Student: The target is a RelE/ParE family toxin from a type II toxin-antitoxin system of Hyphomonas, and the binder is a 94-residue minibinder.

Target: MNVRISQQALSDLQAIYRQGVRQFGEQQATAYQQAMNEAFRFIAEFPNANRVRAEFAKPYRIHRHQAHLIFYRVEDDEVHITRIRHGREDWNPNG

Starting design: HESEEERRRKRRSFLFHAFQIMNNLISEAQYVGINNREFLEIKSIIFSEEDPLENYKKAFERLKKLKKRIKDEEVKDIIKDIMDVLKELIKIEQ

Predicted starting complex, target first:
Amino acid sequence: MNVRISQQALSDLQAIYRQGVRQFGEQQATAYQQAMNEAFRFIAEFPNANRVRAEFAKPYRIHRHQAHLIFYRVEDDEVHITRIRHGREDWNPNG
Amino acid sequence: HESEEERRRKRRSFLFHAFQIMNNLISEAQYVGINNREFLEIKSIIFSEEDPLENYKKAFERLKKLKKRIKDEEVKDIIKDIMDVLKELIKIEQ
Repeated sequence: MNVRISQQALSDLQAIYRQGVRQFGEQQATAYQQAMNEAFRFIAEFPNANRVRAEFAKPYRIHRHQAHLIFYRVEDDEVHITRIRHGREDWNPNG
Repeated sequence: HESEEERRRKRRSFLFHAFQIMNNLISEAQYVGINNREFLEIKSIIFSEEDPLENYKKAFERLKKLKKRIKDEEVKDIIKDIMDVLKELIKIEQ
């Protein structure tokens, strides 16, 4: 299945990379980014492996990858990666 | 009709996903003050190669019991995710 990455998720990826460089250096940040691409490949191959969640206005799915949560939807036979957030971030709208 | 090679690749992919979820579970449990020793034991069971079908079923049942007594909603959510992956691993072995 084709994967589309939203502008917000692209910004999320850039922020994750920049933080990884600051904390661990370029080599480790690049390795983490490559591992994230493997997660996208899993989602593309098995888009229904993660359950649908309906807590917000549109249904979504979460793929857990190390310290991050990959938010996505399956629409029109495509995977749409919408956000990538750190599990420790306050992504719950009510905190 | 899945080939044997496709089935082996699917198994490896879902085991990698299970590994990521179990690490997340253990870290989150520690963060919120839940003893993560039993989760470490469950992780060891999942990745034991001796009898994978029975090990996935055993891990699933232990996680189900833990989910009932744990109150933290994020930890319970992670447990549900790993239980779903274990269901898929069980199907792959059957």

How does the starting design sit on the toxin?

Tutor: All structures and binding outcomes here are computed predictions, not measurements. The binder uses its first and fourth helices. On the first, Lys10, Ser13, Phe14 and His17 cover a patch around the target's Phe42 and Phe46, while Arg9 pairs with the target's Glu45. Farther along, this helix reaches the target's Arg64, Gln66 and Arg88. The fourth helix brings acidic side chains, Glu74, Asp77, Asp81 and Asp84, to a cluster of target arginines: Arg51, Arg53 and Arg64.

Student: What happens with asparagine in place of Asp77 and glutamate in place of Asp81?

Tutor: Predicted binding is much weaker. Both aspartates form salt bridges with the target's Arg51, Arg53 and Arg64. Asparagine removes a charge, and glutamate carries its charge on a longer arm. Either could upset the pairing, but this design has no reliable placement on the target to inspect.

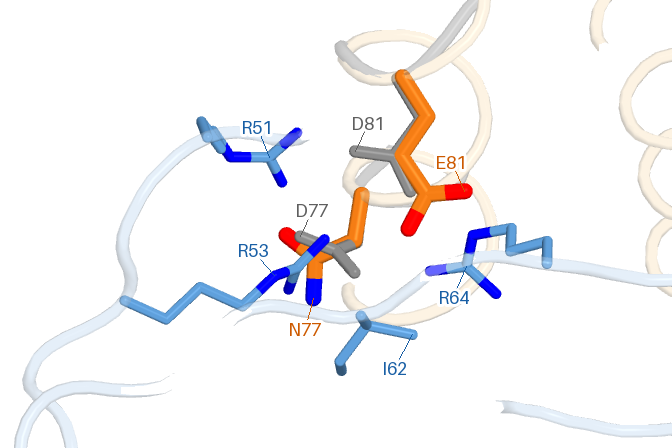
Asparagine in place of Asp77 and glutamate in place of Asp81 are overlaid on the earlier pose near target Arg51, Arg53 and Arg64, with old side chains gray, new ones orange and target residues blue. Only one of the repeated predictions is pictured each time, with dashes for its possible hydrogen bonds; the text counts only contacts that most of the models share.

Student: And tryptophan in place of Arg9, with histidine in place of Phe14?

Tutor: This also binds far more weakly than the start in the prediction, and its position is uncertain. The first helix gives up the charge that pairs with target Glu45, and a more polar ring replaces the one resting on target Phe42, Phe46 and Ala49. Either mutation could be responsible.

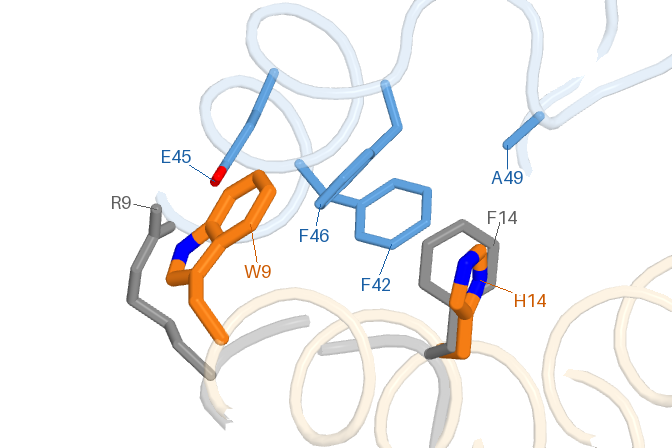
Tryptophan in place of Arg9 and histidine in place of Phe14 are overlaid on the earlier pose beside target Phe42, Glu45 and Phe46.

Student: What about tyrosine in place of His17 and serine in place of Asp77?

Tutor: Predicted binding is far weaker, so the start remains the running best. His17 lies against target Phe42 and His63 and hydrogen-bonds to Asn50. Tyrosine needs more room there, while serine removes a charge facing the arginines. No dependable complex emerges, and this design alone cannot separate the two effects.

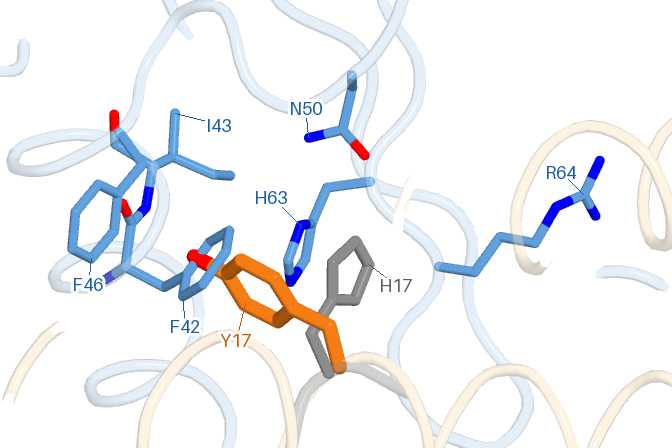
Tyrosine in place of His17 is overlaid on the earlier pose among target Phe42, Asn50, His63 and Arg64.

Student: Suppose tyrosine in place of His17 comes with serine in place of Asp84.

Tutor: Then predicted binding is stronger, and both mutations carry forward. Tyr17 keeps the histidine's contacts, also presses against target Asn50 and Arg64, and adds hydrogen bonds to His63 and the Arg64 backbone. A larger ring with a hydroxyl seems suited to this partly aromatic, partly polar site. Ser84 loses the salt bridge to target Arg51, only grazing it and Ala49, and binder Lys80 no longer holds its charge near Arg51. Neither mutation earns sole credit, but the previous loss now points toward Ser77.

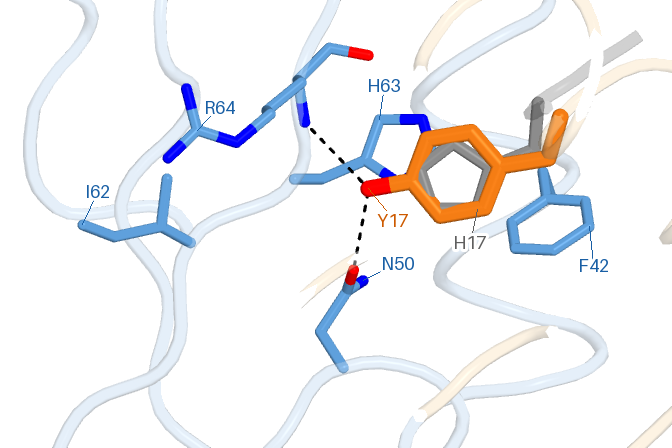
Tyrosine in place of His17 is shown with target Phe42, Asn50, His63 and Arg64.

Student: How does leucine in place of Asn24 fare, with serine in place of Glu74?

Tutor: Predicted binding is about the same, and the running best stays. On the first helix, Leu24 trades a hydrogen bond to target Arg64 for packing against it. On the fourth, Glu74 now only skims target Arg88, so there may be little to lose when Ser74 makes no lasting contact.

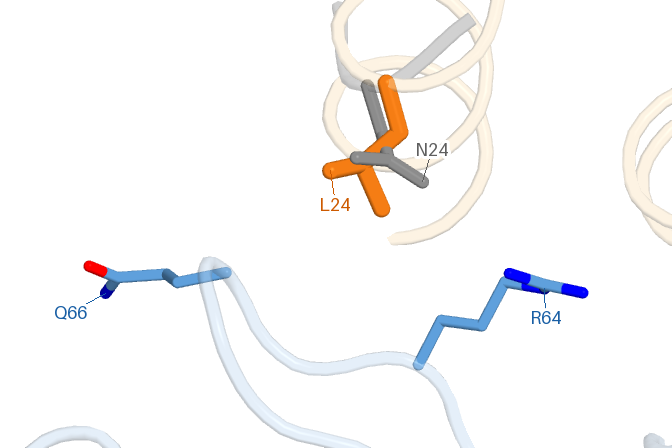
Leucine in place of Asn24 appears beside target Arg64 and Gln66.

Student: What of proline in place of Glu28 and histidine in place of Tyr31?

Tutor: They weaken predicted binding and are dropped. Glu28 forms a salt bridge with target Arg88 and Tyr31 leans on it, but neither replacement stays in touch with the target. Binder Asn24 also loses its hydrogen bond to target Arg64. Proline, lacking a backbone amide hydrogen, may distort the first helix as well.

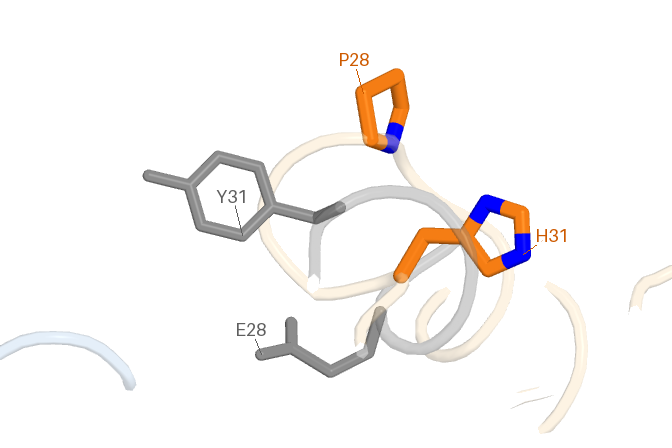
Proline in place of Glu28 and histidine in place of Tyr31 are shown with the old binder overlaid on the new pose and no target residue near enough to draw.

Student: And leucine in place of Ile21 alone?

Tutor: Modelled binding is much weaker, with no trustworthy bound arrangement. Ile21 has no consistent target contact in the running best, so contacts do not explain this. Perhaps its branching helps seat the first helix.

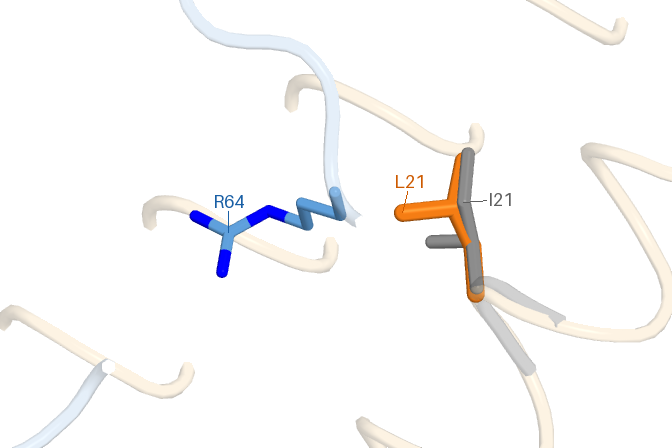
Leucine in place of Ile21 is overlaid on the earlier pose near target Arg64.

Student: What does isoleucine in place of Lys80 do?

Tutor: It strengthens predicted binding and joins the running best. Both side chains reach from the fourth helix to lie against target Arg51. Isoleucine plausibly offers that arginine a nonpolar surface without a competing positive charge, though the close approach of like charges is already gone. Binder Asp81 stops packing against target Arg64 but keeps its salt bridges.

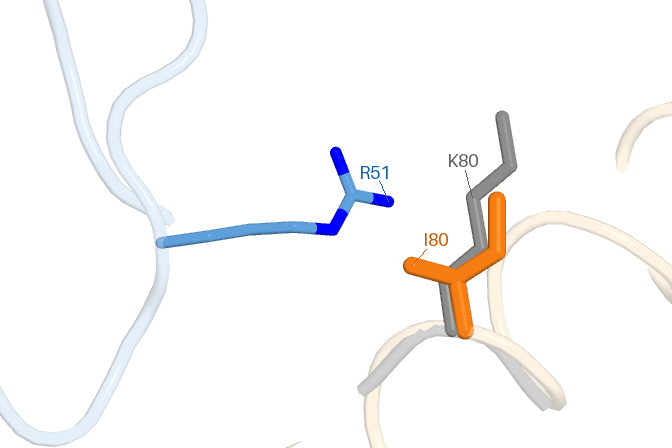
Isoleucine in place of Lys80 is shown beside target Arg51.

Student: How about leucine in place of Phe14 with serine in place of Asp77?

Tutor: The prediction is for far weaker binding, without a settled position on the target. Leucine offers less surface than the ring that meets target Phe42, Phe46 and Ala49, and serine cannot form the aspartate's salt bridges. Removing Asp77 is a recurring suspect, though still not isolated.

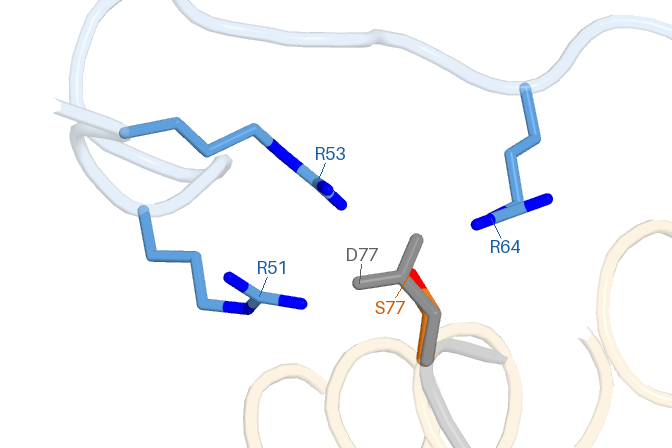
Serine in place of Asp77 is overlaid on the earlier pose facing target Arg51, Arg53 and Arg64.

Student: What follows from methionine in place of Asn24 and serine in place of the binder's Lys64?

Tutor: Stronger predicted binding, so both are kept. Where Asn24 hydrogen-bonds to target Arg64, the longer, flexible methionine nestles against it and reaches target Leu69. Binder Ser27 also gains a hydrogen bond to target Arg88. Position 64, on the binder's third helix, has no regular target contact before or after, making Met24 the likelier contributor without proving it.

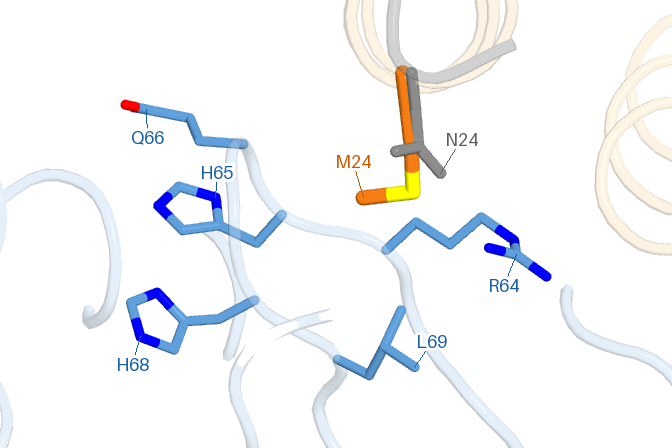
Methionine in place of Asn24 is shown among target Arg64, Gln66 and Leu69.

Student: And methionine in place of Phe47, with arginine in place of Glu61?

Tutor: Predicted binding is weaker, and neither is kept. These positions, on the second and third helices, do not engage the target in either form. Binder Met24 exchanges target Leu69 for Gln66, and binder Glu74 gains a salt bridge to target Arg64. Those changes do not clearly explain the loss; altered packing within the binder might.

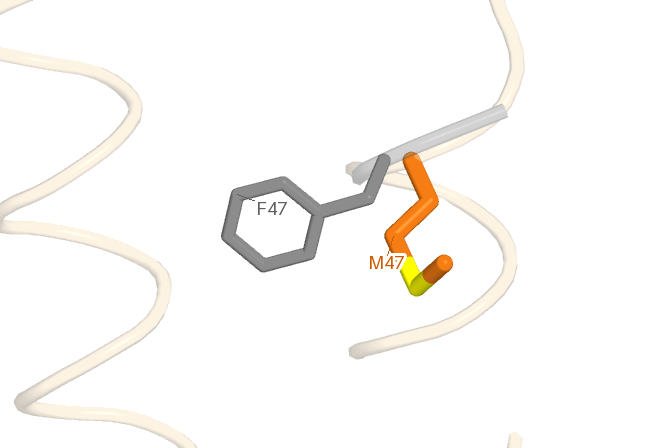
Methionine in place of Phe47 is shown with no target residue close enough to draw.

Student: What about arginine in place of Gln30?

Tutor: Computed binding is essentially unchanged, so Gln30 stays. Although the position is on the first helix, neither side chain holds a contact with the target.

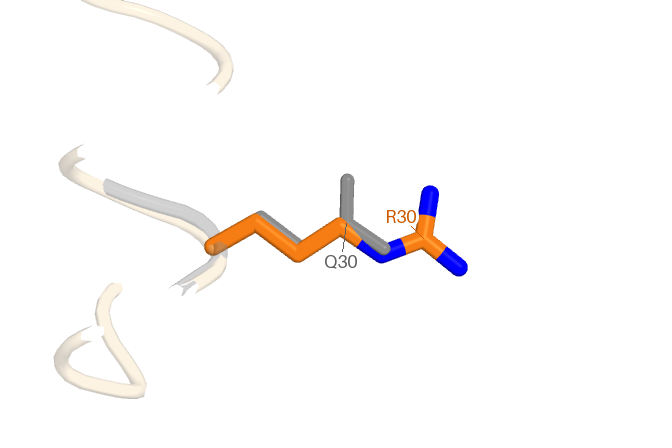
Arginine in place of Gln30 appears with no target residue in drawing range.

Student: What does serine in place of Asp77 do by itself?

Tutor: It makes predicted binding far weaker and leaves the binder without a reliable placement. Here the mutation is isolated. Every uncharged replacement tried for Asp77 accompanies a large loss, suggesting that its salt bridges to target Arg51, Arg53 and Arg64 anchor the fourth helix.

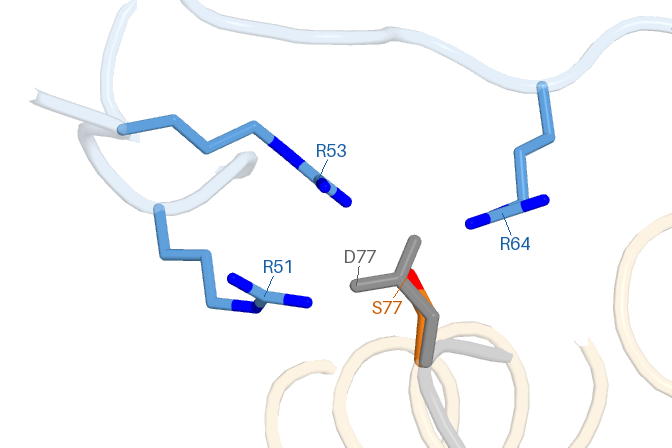
Serine in place of Asp77 is laid onto the earlier pose beside target Arg51, Arg53 and Arg64.

Student: And valine in place of the binder's Glu88?

Tutor: Predicted binding holds about level, and Glu88 remains. Neither residue at this fourth-helix position touches the target consistently. Binder Glu74 picks up a salt bridge to target Arg64, with no evident benefit.

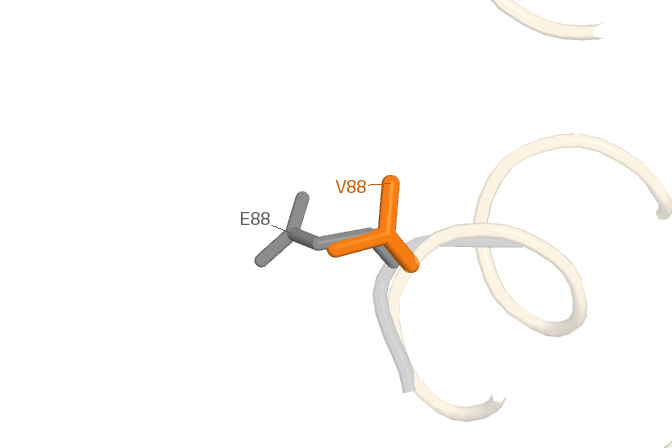
Valine in place of Glu88 is shown without any target residue near enough to draw.

Student: How do valine in place of Gln20 and asparagine in place of Glu74 compare with the running best?

Tutor: Binding is predicted to be much weaker. In the running best, Gln20 hydrogen-bonds to target His65; valine cannot, and only brushes Arg64, His65 and Gln66. Along the same helix, Met24 loses target Leu69 and Ser27 loses its hydrogen bond to target Arg88. Position 74 merely grazes target Gly87 either way, so Val20 seems the likelier cause, though the lost charge could matter too.

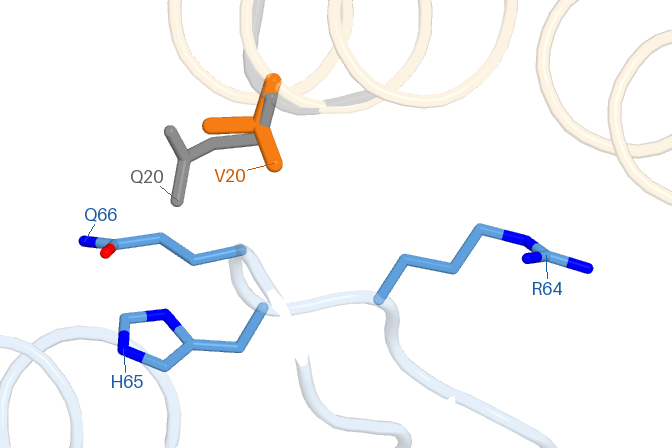
Valine in place of Gln20 is shown near target Arg64, His65 and Gln66.

Student: What about leucine in place of Ser13 and isoleucine in place of Leu40?

Tutor: There is little difference in predicted binding, and neither is adopted. Ser13 touches target Phe42, and leucine extends that to Phe46, while position 40 on the second helix stays out of the interface. Extra hydrophobic contact does not guarantee a gain.

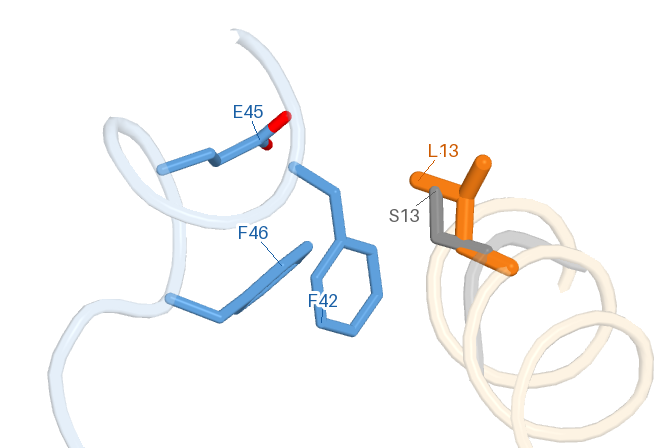
Leucine in place of Ser13 appears beside target Phe42, Glu45 and Phe46.

Student: And leucine in place of both Phe14 and Ile80?

Tutor: Predicted binding is stronger, making this the running best. Leu14 still covers target Phe42 and Phe46 but leaves Ala49, and Leu80 still rests on target Arg51. The binder shifts: its Ser84 gains hydrogen bonds to the backbone of target Ala49 and Arg51, and its Glu74 pairs with target Arg64. In exchange, Met24 loses target Leu69, Ser27 loses its bond to target Arg88, and Ile21 gives up packing it has acquired against target Arg64. The fourth helix may sit better, but neither leucine can be credited alone.

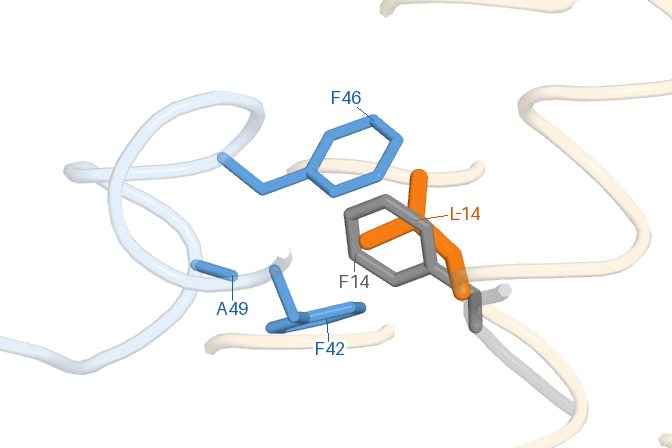
Leucine in place of Phe14 is shown with target Phe42, Phe46 and Ala49.

Student: Which design is best overall?

Tutor: That one, with a confidently modelled interface and far stronger predicted binding than the start. It carries Leu14, Tyr17, Met24, Ser64, Leu80 and Ser84.

Final design: HESEEERRRKRRSLLFYAFQIMNMLISEAQYVGINNREFLEIKSIIFSEEDPLENYKKAFERLSKLKKRIKDEEVKDIILDIMSVLKELIKIEQ

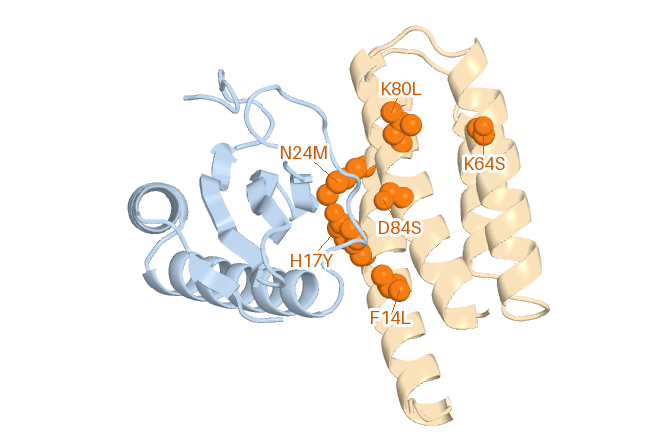
The final complex shows the target in pale blue and the binder in pale orange, with side chains that differ from the start as orange spheres.

Student: So what does this target want from a binder?

Tutor: On the fourth helix, the predictions favor Asp77 and Asp81 facing the target's arginine cluster, with the clearest evidence for Asp77. Beside them, they favor a nonpolar residue at 80 against target Arg51, and accommodate a small serine at 84 that can bond to the target's loop backbone.

On the first helix, the favored designs have a hydrophobic residue at 14 over target Phe42 and Phe46, tyrosine at 17 to pack and hydrogen-bond around target Asn50 and His63, and methionine at 24 along target Arg64. Those preferences come from paired mutations, so they are less certain.

Avoid removing the charge at 77 or assuming that leucine can stand in for Ile21. The paired losses also argue for keeping Arg9, Gln20, Glu28 and Tyr31, and for caution at Phe47 and Glu61, even though they lie outside the interface.